Client: The target is aspartate 1-decarboxylase: MLLTMLKAKLHRATVTQADLDYEGSIAIDRDLLDASGILPNEQVDVLNITNGARFTTYAIEAPRGSKVIGVNGAAARLVQKNDLVIVVTYCQMPAEEARNYAPTVVLLDEGNLIKKAA

The starting minibinder is: SRNYSPKLRAIMARLRREMKGMTNEEAARALVEQIEEHGDEAFPMAMQLYQEWRAYMRRQAAAQ

In silico complex, binder last:
């Protein structure tokens, strides 16, 4: 039995740009991609905490240290600058593996700074 | 479609040329500076330049 499991999450990311003119994607500071294990071109779901919108797109890399969370293309109508979002990815694994599996969860502070582990 | 000011276009064209001699860290810092200084207007152009520069760096690495 193959399960779809949470792979990674960026929790409470602040949208820094929403750009209708750039090709559909979500641009994410490479430091945040590395911390979460989300890869460039990986499919992501974005859940907007501020307004309740939900959409699917793919990740592209923004420069390290930029703190960018930029929603591009038609999805930019579903966010505003400074909205809080959750970015998630999922993976497939057998139920036996899933029993002891833990996702990578990155909690963000103001300015998209990574929170230290509690 | 994108309609950028002539000044911003000139800044980015100059940066495109200068970035060819930069390290990854230097290039990222230069683009972040443009995003911070010019905000939303600079973002699409800075992202386009970043993707072009990464493609350039891959070609340089493959060519040795």
């Amino acid at each position: 039995m193959l399960l779809t499991m949470l792979k990674a999450k960026l929790h409470r990311a602040t949208v820094t740009q929403a750009d209708l003119d750039y090709e559909g994607s979500i641009a994410i500071d490479r430091d945040l991609l590395d911390a979460s294990g989300i890869l460039p071109n990986e499919q992501v779901d974005v859940l907007n905490i501020t307004n309740g919108a939900r959409f699917t797109t793919y990740a592209i890399e923004a420069p390290r240290g930029s703190k960018v969370i930029g929603v591009n293309g038609a999805a930019a109508r579903l966010v505003q600058k400074n909205d809080l979002v959750i970015v998630v990815t999922y993976c497939q694994m057998p139920a036996e593996e899933a029993r002891n599996y833990a996702p990578t969860v990155v909690l963000l502070d103001e300015g998209n700074l990574i929170k230290k582990a509690a | 479609s994108r309609n950028y000011s002539p000044k911003l276009r000139a800044i980015m064209a100059r940066l495109r040329r200068e970035m060819k001699g930069m390290t990854n860290e230097e290039a990222a810092r230069a683009l972040v500076e443009q995003i911070e200084e010019h905000g939303d207007e600079a973002f699409p152009m800075a992202m386009q330049l970043y993707q072009e520069w990464r493609a350039y760096m891959r070609r340089q690495a493959a060519a040795q």

Consultant: All structures and binding effects here are computed, not measured.

Client: What do R2→E, M47→Y and Q51→Y do to the binder?

Consultant: R2, in a loop, rests against target D21. In helix 3, M47 touches target A62 and Q51 hydrogen-bonds to the backbone of target E61. This design is predicted to bind worse than the start, which remains the incumbent. No reliable pose emerges, but glutamate may repel D21, and the tyrosines may crowd the interface.

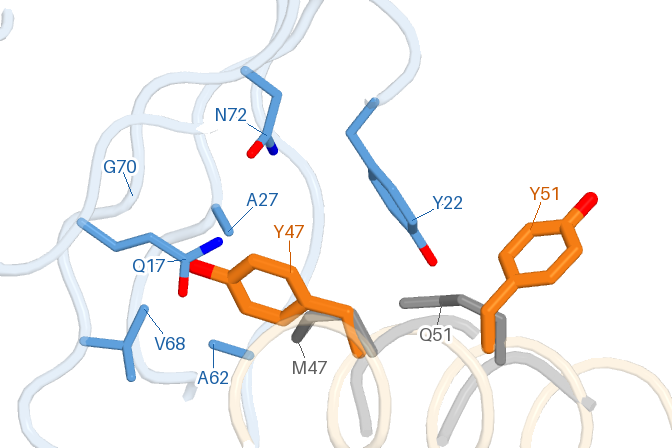
M47→Y and Q51→Y near target Y22, A27 and A62, with old side chains gray, new ones orange and target residues blue. Each close-up shows one of several predicted models, with close polar atoms joined by dashes; the description keeps to bonds found in a majority of the models.

Client: What about V32→E with R54→I?

Consultant: V32, in helix 2, meets target S66. R54, in helix 3, forms a salt bridge with target E61, though it lies near the target's similarly charged R30. The pair is expected to hurt. Its placement is uncertain; losing the bridge or putting a charge at a packing position could be responsible.

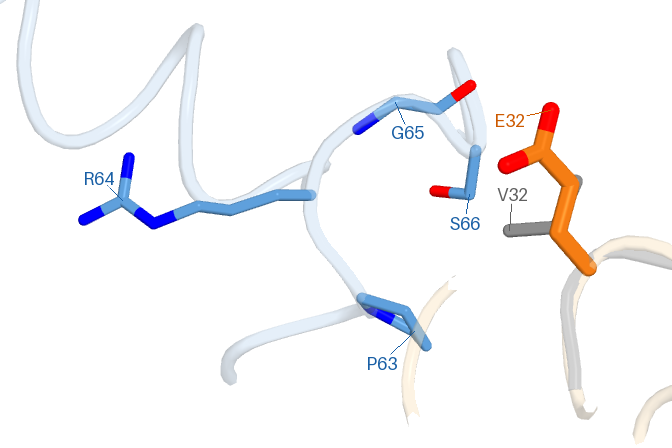
V32→E, overlaid on the incumbent's pose, beside target P63 through S66.

Client: And F43→L alone?

Consultant: F43, in helix 3, lies against target Q17 and V68. Predicted binding is about the same, so the start stays. Leucine touches target T16 instead, while binder M47 gains target P63 and V68, and binder P44 loses target D19. The aromatic ring seems dispensable.

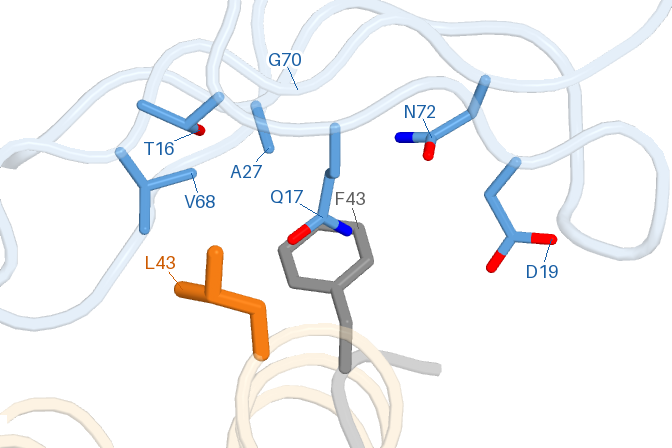
F43→L among target T16, Q17 and V68.

Client: How do D40→Y, Y50→T and R54→Y fare?

Consultant: All sit in helix 3. D40 pairs with target K81, and R54 with target E61. Y50 hydrogen-bonds to that same glutamate and covers target E61, A62 and P63. The design underperforms in silico. It has no dependable pose, plausibly because the salt bridges and a broad packing surface disappear together.

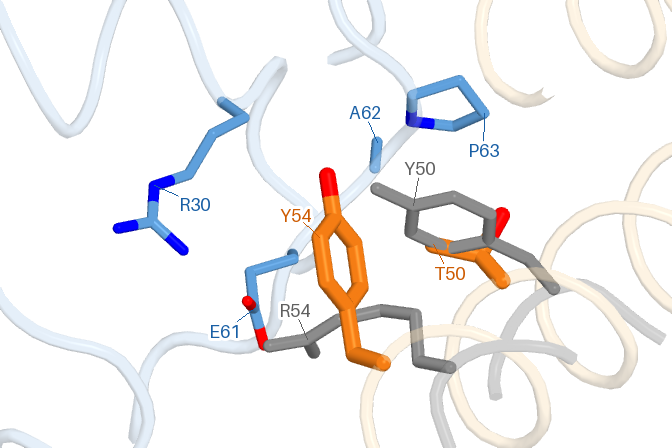
Y50→T and R54→Y near target R30, E61 and P63.

Client: Suppose we make A28→T and V32→Y?

Consultant: These helix 2 residues touch target P63 and S66, respectively. The combination is disfavored by the calculation. The new contacts are unclear, but larger side chains may hold the helix away from this target loop.

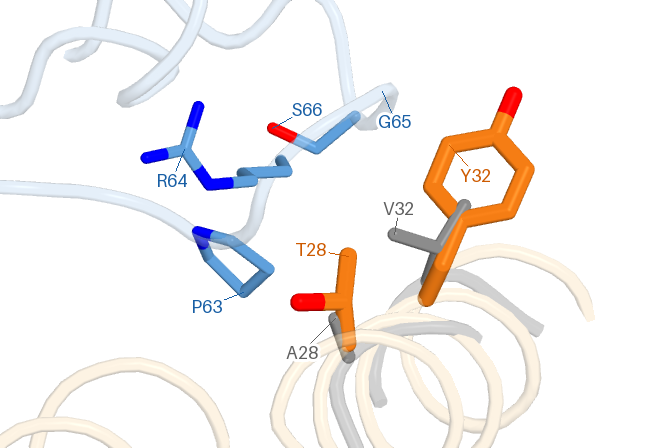
V32→Y and A28→T along target P63 through S66.

Client: What if A28→T comes with M47→Y and Q51→N?

Consultant: The original residues meet target P63, A62 and the E61 backbone, in that order. This is expected to be a weaker binder, and it finds no settled position. Tyrosine at 47 appears in another losing design, which suggests excess bulk there without isolating it.

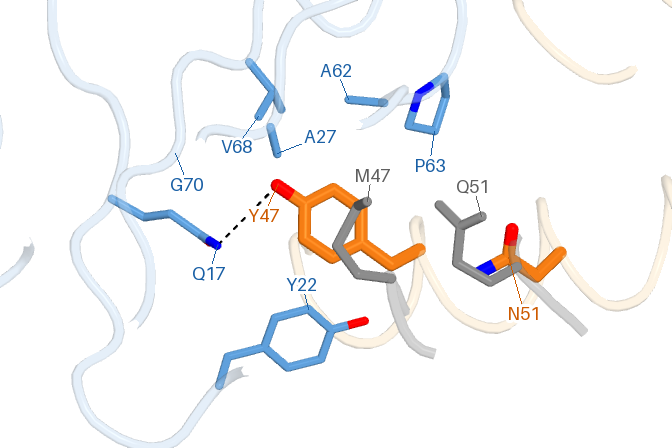
M47→Y and Q51→N near target A27, A62 and P63.

Client: How about R2→F, F43→N and Q48→H?

Consultant: R2 contacts target D21, F43 contacts target Q17 and V68, and Q48, in helix 3, grazes target Y22. Together the mutations are expected to hurt. Without a trustworthy pose, one guess is that polar asparagine makes a poor partner for the nonpolar V68.

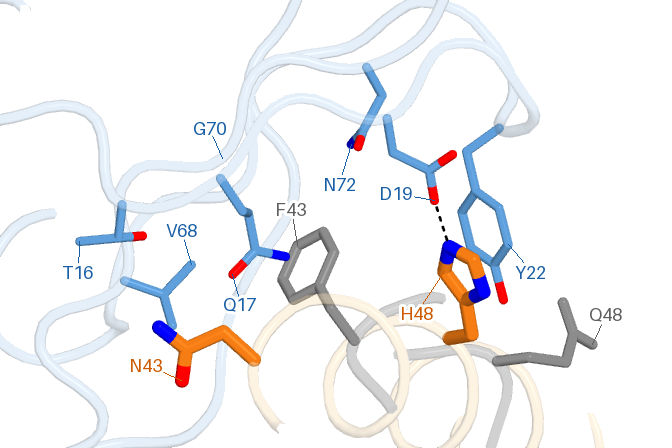
F43→N and Q48→H with target Q17, Y22 and V68.

Client: What happens with R2→H, Y50→W and R54→K?

Consultant: R2 sits on target D21, Y50 spans target E61 to P63, and R54 pairs with that E61. The calculation finds little difference, so none is kept. Histidine touches target Y22, tryptophan preserves the tyrosine's hydrogen bond and packing, and lysine retains the salt bridge. Binder A28, F43 and M47 gain target R64, D19 and A27, respectively, while binder P44 loses D19. Similar chemistry at 50 and 54 appears tolerated.

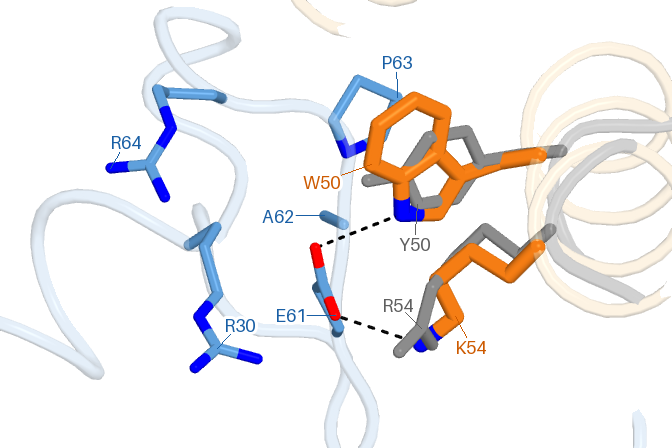
Y50→W and R54→K beside target R30 and E61 through R64.

Client: And A28→G?

Consultant: The alanine's methyl group rests on target P63. Predicted binding is essentially unchanged, and alanine stays. Glycine only brushes the proline, so that methyl contact probably contributes little.

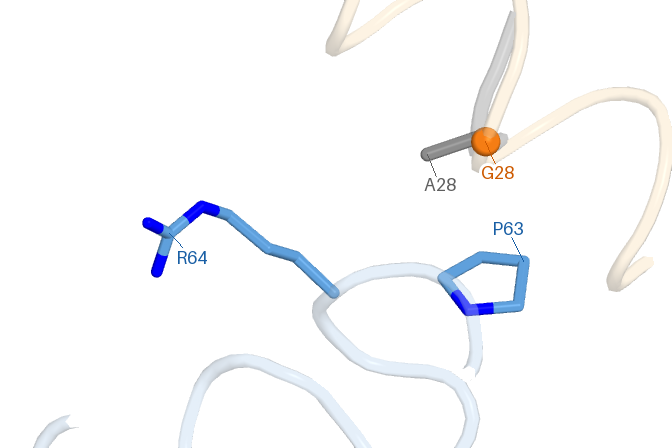
A28→G beside target P63 and R64.

Client: What about M47→V with Y50→W?

Consultant: M47 touches target A62, while Y50 lies across target E61 to P63. This design outperforms the start in silico and becomes the incumbent. Valine meets target A27, and tryptophan keeps the packing and the hydrogen bond to E61. Binder V32 gains target G65, and binder P44 loses target D19. A compact side chain beside a broad ring may seat the helix better, though neither mutation is tested alone.

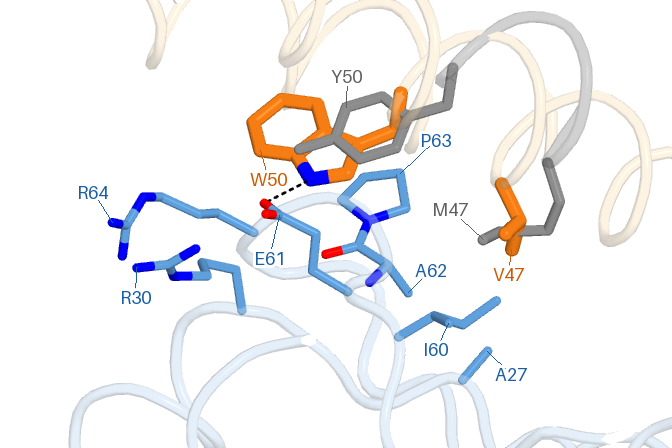
Y50→W and M47→V with target A27 and I60 through R64.

Client: On that background, what does V32→E do?

Consultant: V32 now nestles against target G65 and S66. The mutation is expected to hurt badly. No convincing pose results; a longer, charged side chain probably pays heavily for shedding water against this loop.

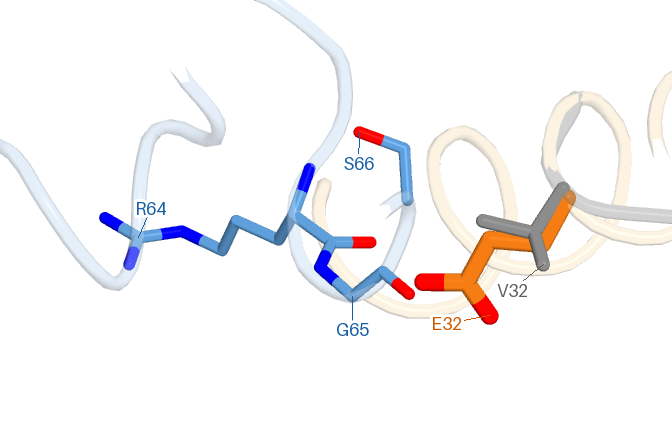
V32→E, overlaid on the incumbent's pose, near target R64, G65 and S66.

Client: And W50→D?

Consultant: W50 covers target E61, A62 and P63 and hydrogen-bonds to the glutamate. The design is predicted to bind far worse. Its geometry is uncertain, but aspartate removes the ring and would bring a negative charge toward E61, both likely penalties.

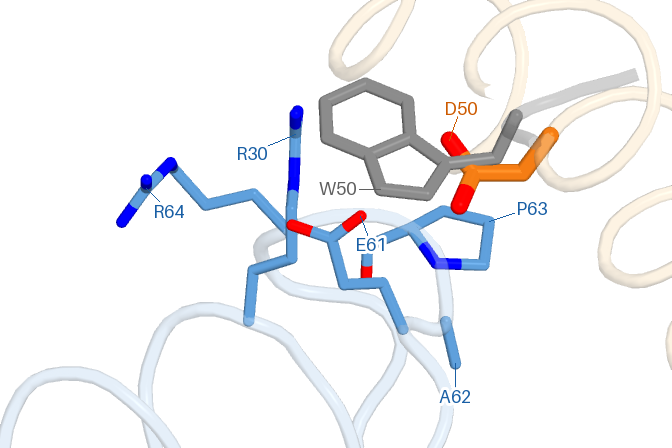
W50→D near target E61, A62 and P63.

Client: How does V32→S compare with the incumbent?

Consultant: It replaces the valine against target G65 and S66, and is strongly disfavored by the calculation, with no clear binding arrangement. Serine is small and neutral, so charge and crowding cannot explain every loss here. The position seems to need valine's nonpolar shape.

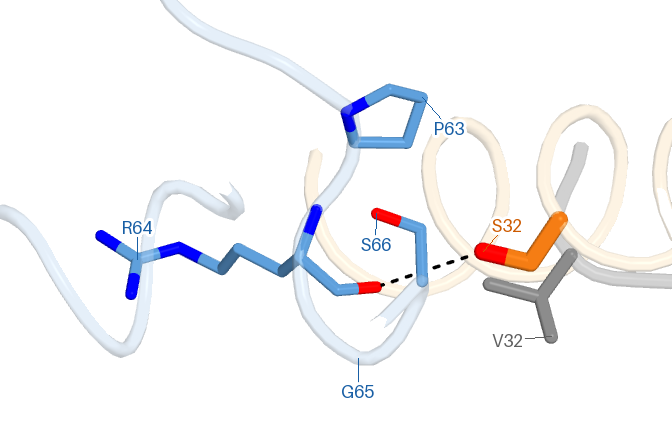
V32→S beside target G65 and S66.

Client: What of P44→I, V47→A and Q51→M?

Consultant: Along helix 3, P44 skims target Q17 and D19, V47 meets target A27, and Q51 bonds to the target E61 backbone. This is expected to be a much weaker binder. Its contacts are unresolved, but alanine may leave a gap, methionine lacks the hydrogen-bonding amide, and replacing proline could reshape the helix.

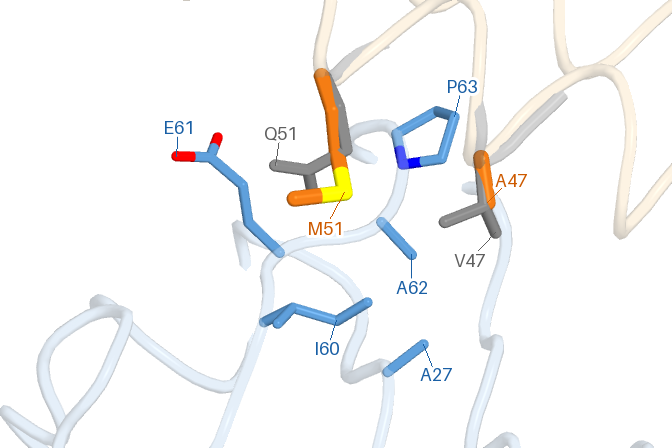
V47→A and Q51→M, overlaid on the incumbent's pose, near target A27, I60 and E61.

Client: What does S1→R do?

Consultant: S1, at the binder's looped tip, hardly reaches target D21. The prediction is about level, so serine stays. Arginine makes only glancing contact with target D21 and Y22, perhaps because the chain end is too mobile to hold a charge pair.

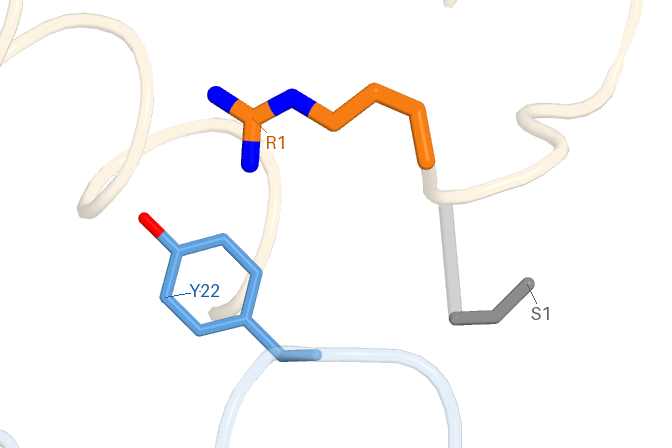
S1→R near target Y22, with the old binder overlaid on the new pose.

Client: And N24→E?

Consultant: N24, in helix 2, has no consistent contact with the target. The mutation is expected to help, and this design becomes the incumbent. Glutamate lies against target R64 and forms a salt bridge with it. As this is the only mutation, its added reach and complementary charge are the likely explanation.

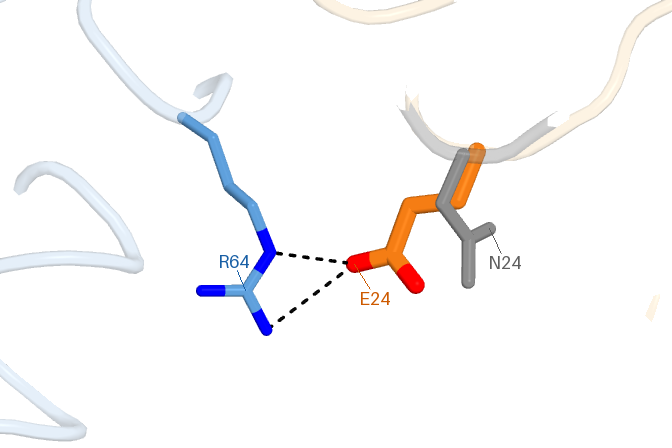
N24→E beside target R64.

Client: How about D40→N with A46→L?

Consultant: D40 leans on target K81 in a salt bridge, and A46, also in helix 3, just reaches target P63. The design underperforms by a wide margin in silico. Asparagine still touches K81 but loses the bridge, leucine remains marginal to P63, and binder I35 gains target S66. The missing charge pair is a plausible cause, although leucine could also disturb the binder's own packing.

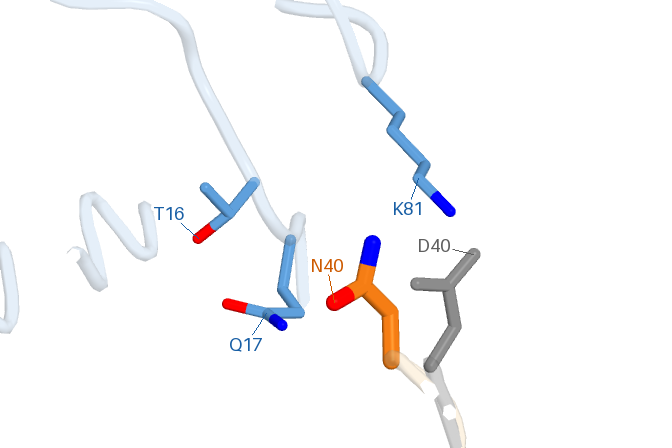
D40→N with target T16, Q17 and K81.

Client: What do R2→Y, F43→I and Q51→N give?

Consultant: In the incumbent, R2 forms a salt bridge with target D19, F43 contacts target T16, Q17 and V68, and Q51 bonds to the target E61 backbone. The combination is favored by the calculation and is carried forward. Tyrosine hydrogen-bonds to D19 and spreads over target D19, D21 and Y22. Isoleucine keeps Q17 and V68, and asparagine keeps the backbone bond. Binder P44 gains target Y22, and binder V47 gains target A62. Smaller side chains may let helix 3 settle closer, but the credit cannot be divided.

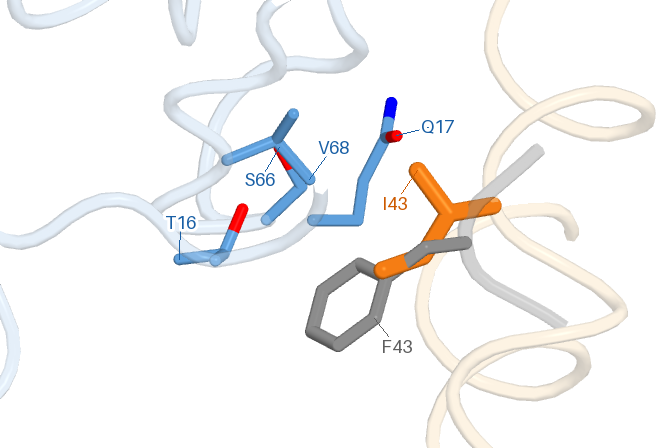
F43→I among target T16, Q17 and V68.

Client: Which design comes out best overall?

Consultant: The one carrying R2→Y, N24→E, F43→I, M47→V, Y50→W and Q51→N. It is predicted to bind far better than the start, with a confidently modelled interface: SYNYSPKLRAIMARLRREMKGMTEEEAARALVEQIEEHGDEAIPMAVQLWNEWRAYMRRQAAAQ

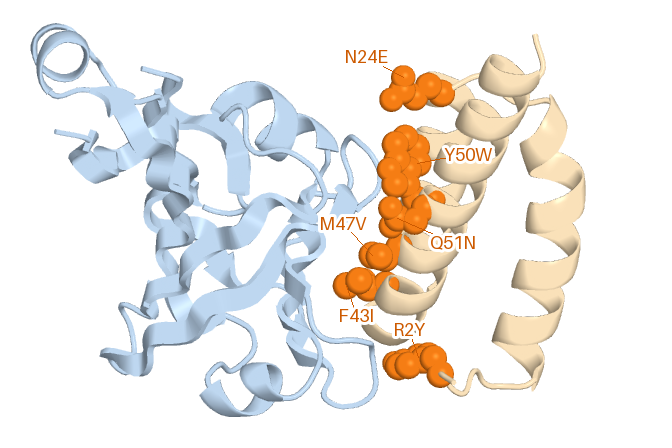
The whole final complex, with the target pale blue, the binder pale orange and side chains that differ from the start as orange spheres.

Client: So what does this target want from a binder?

Consultant: The predictions favor close packing along target E61 to S66. That means a hydrogen-bonding aromatic at binder position 50 and valine at 32, the positions with the clearest single-mutation evidence. Binder L31 also rests on target P63, but is never varied. The favored design places valine at 47 against target A27, I60 and A62, a hydrophobic residue at 43 against target V68, an amide at 51 for the target E61 backbone, and tyrosine at 2 by target D19 and Y22.

Around that core, they favor complementary charges: binder E24 for target R64, binder D40 for target K81, and arginine or lysine at 54 for target E61. They argue against polar residues at 32 and aspartate at 50. Less certainly, because those mutations come in groups, they disfavor tyrosine or alanine at 47, asparagine at 43, and giving up the salt bridges at 40 and 54.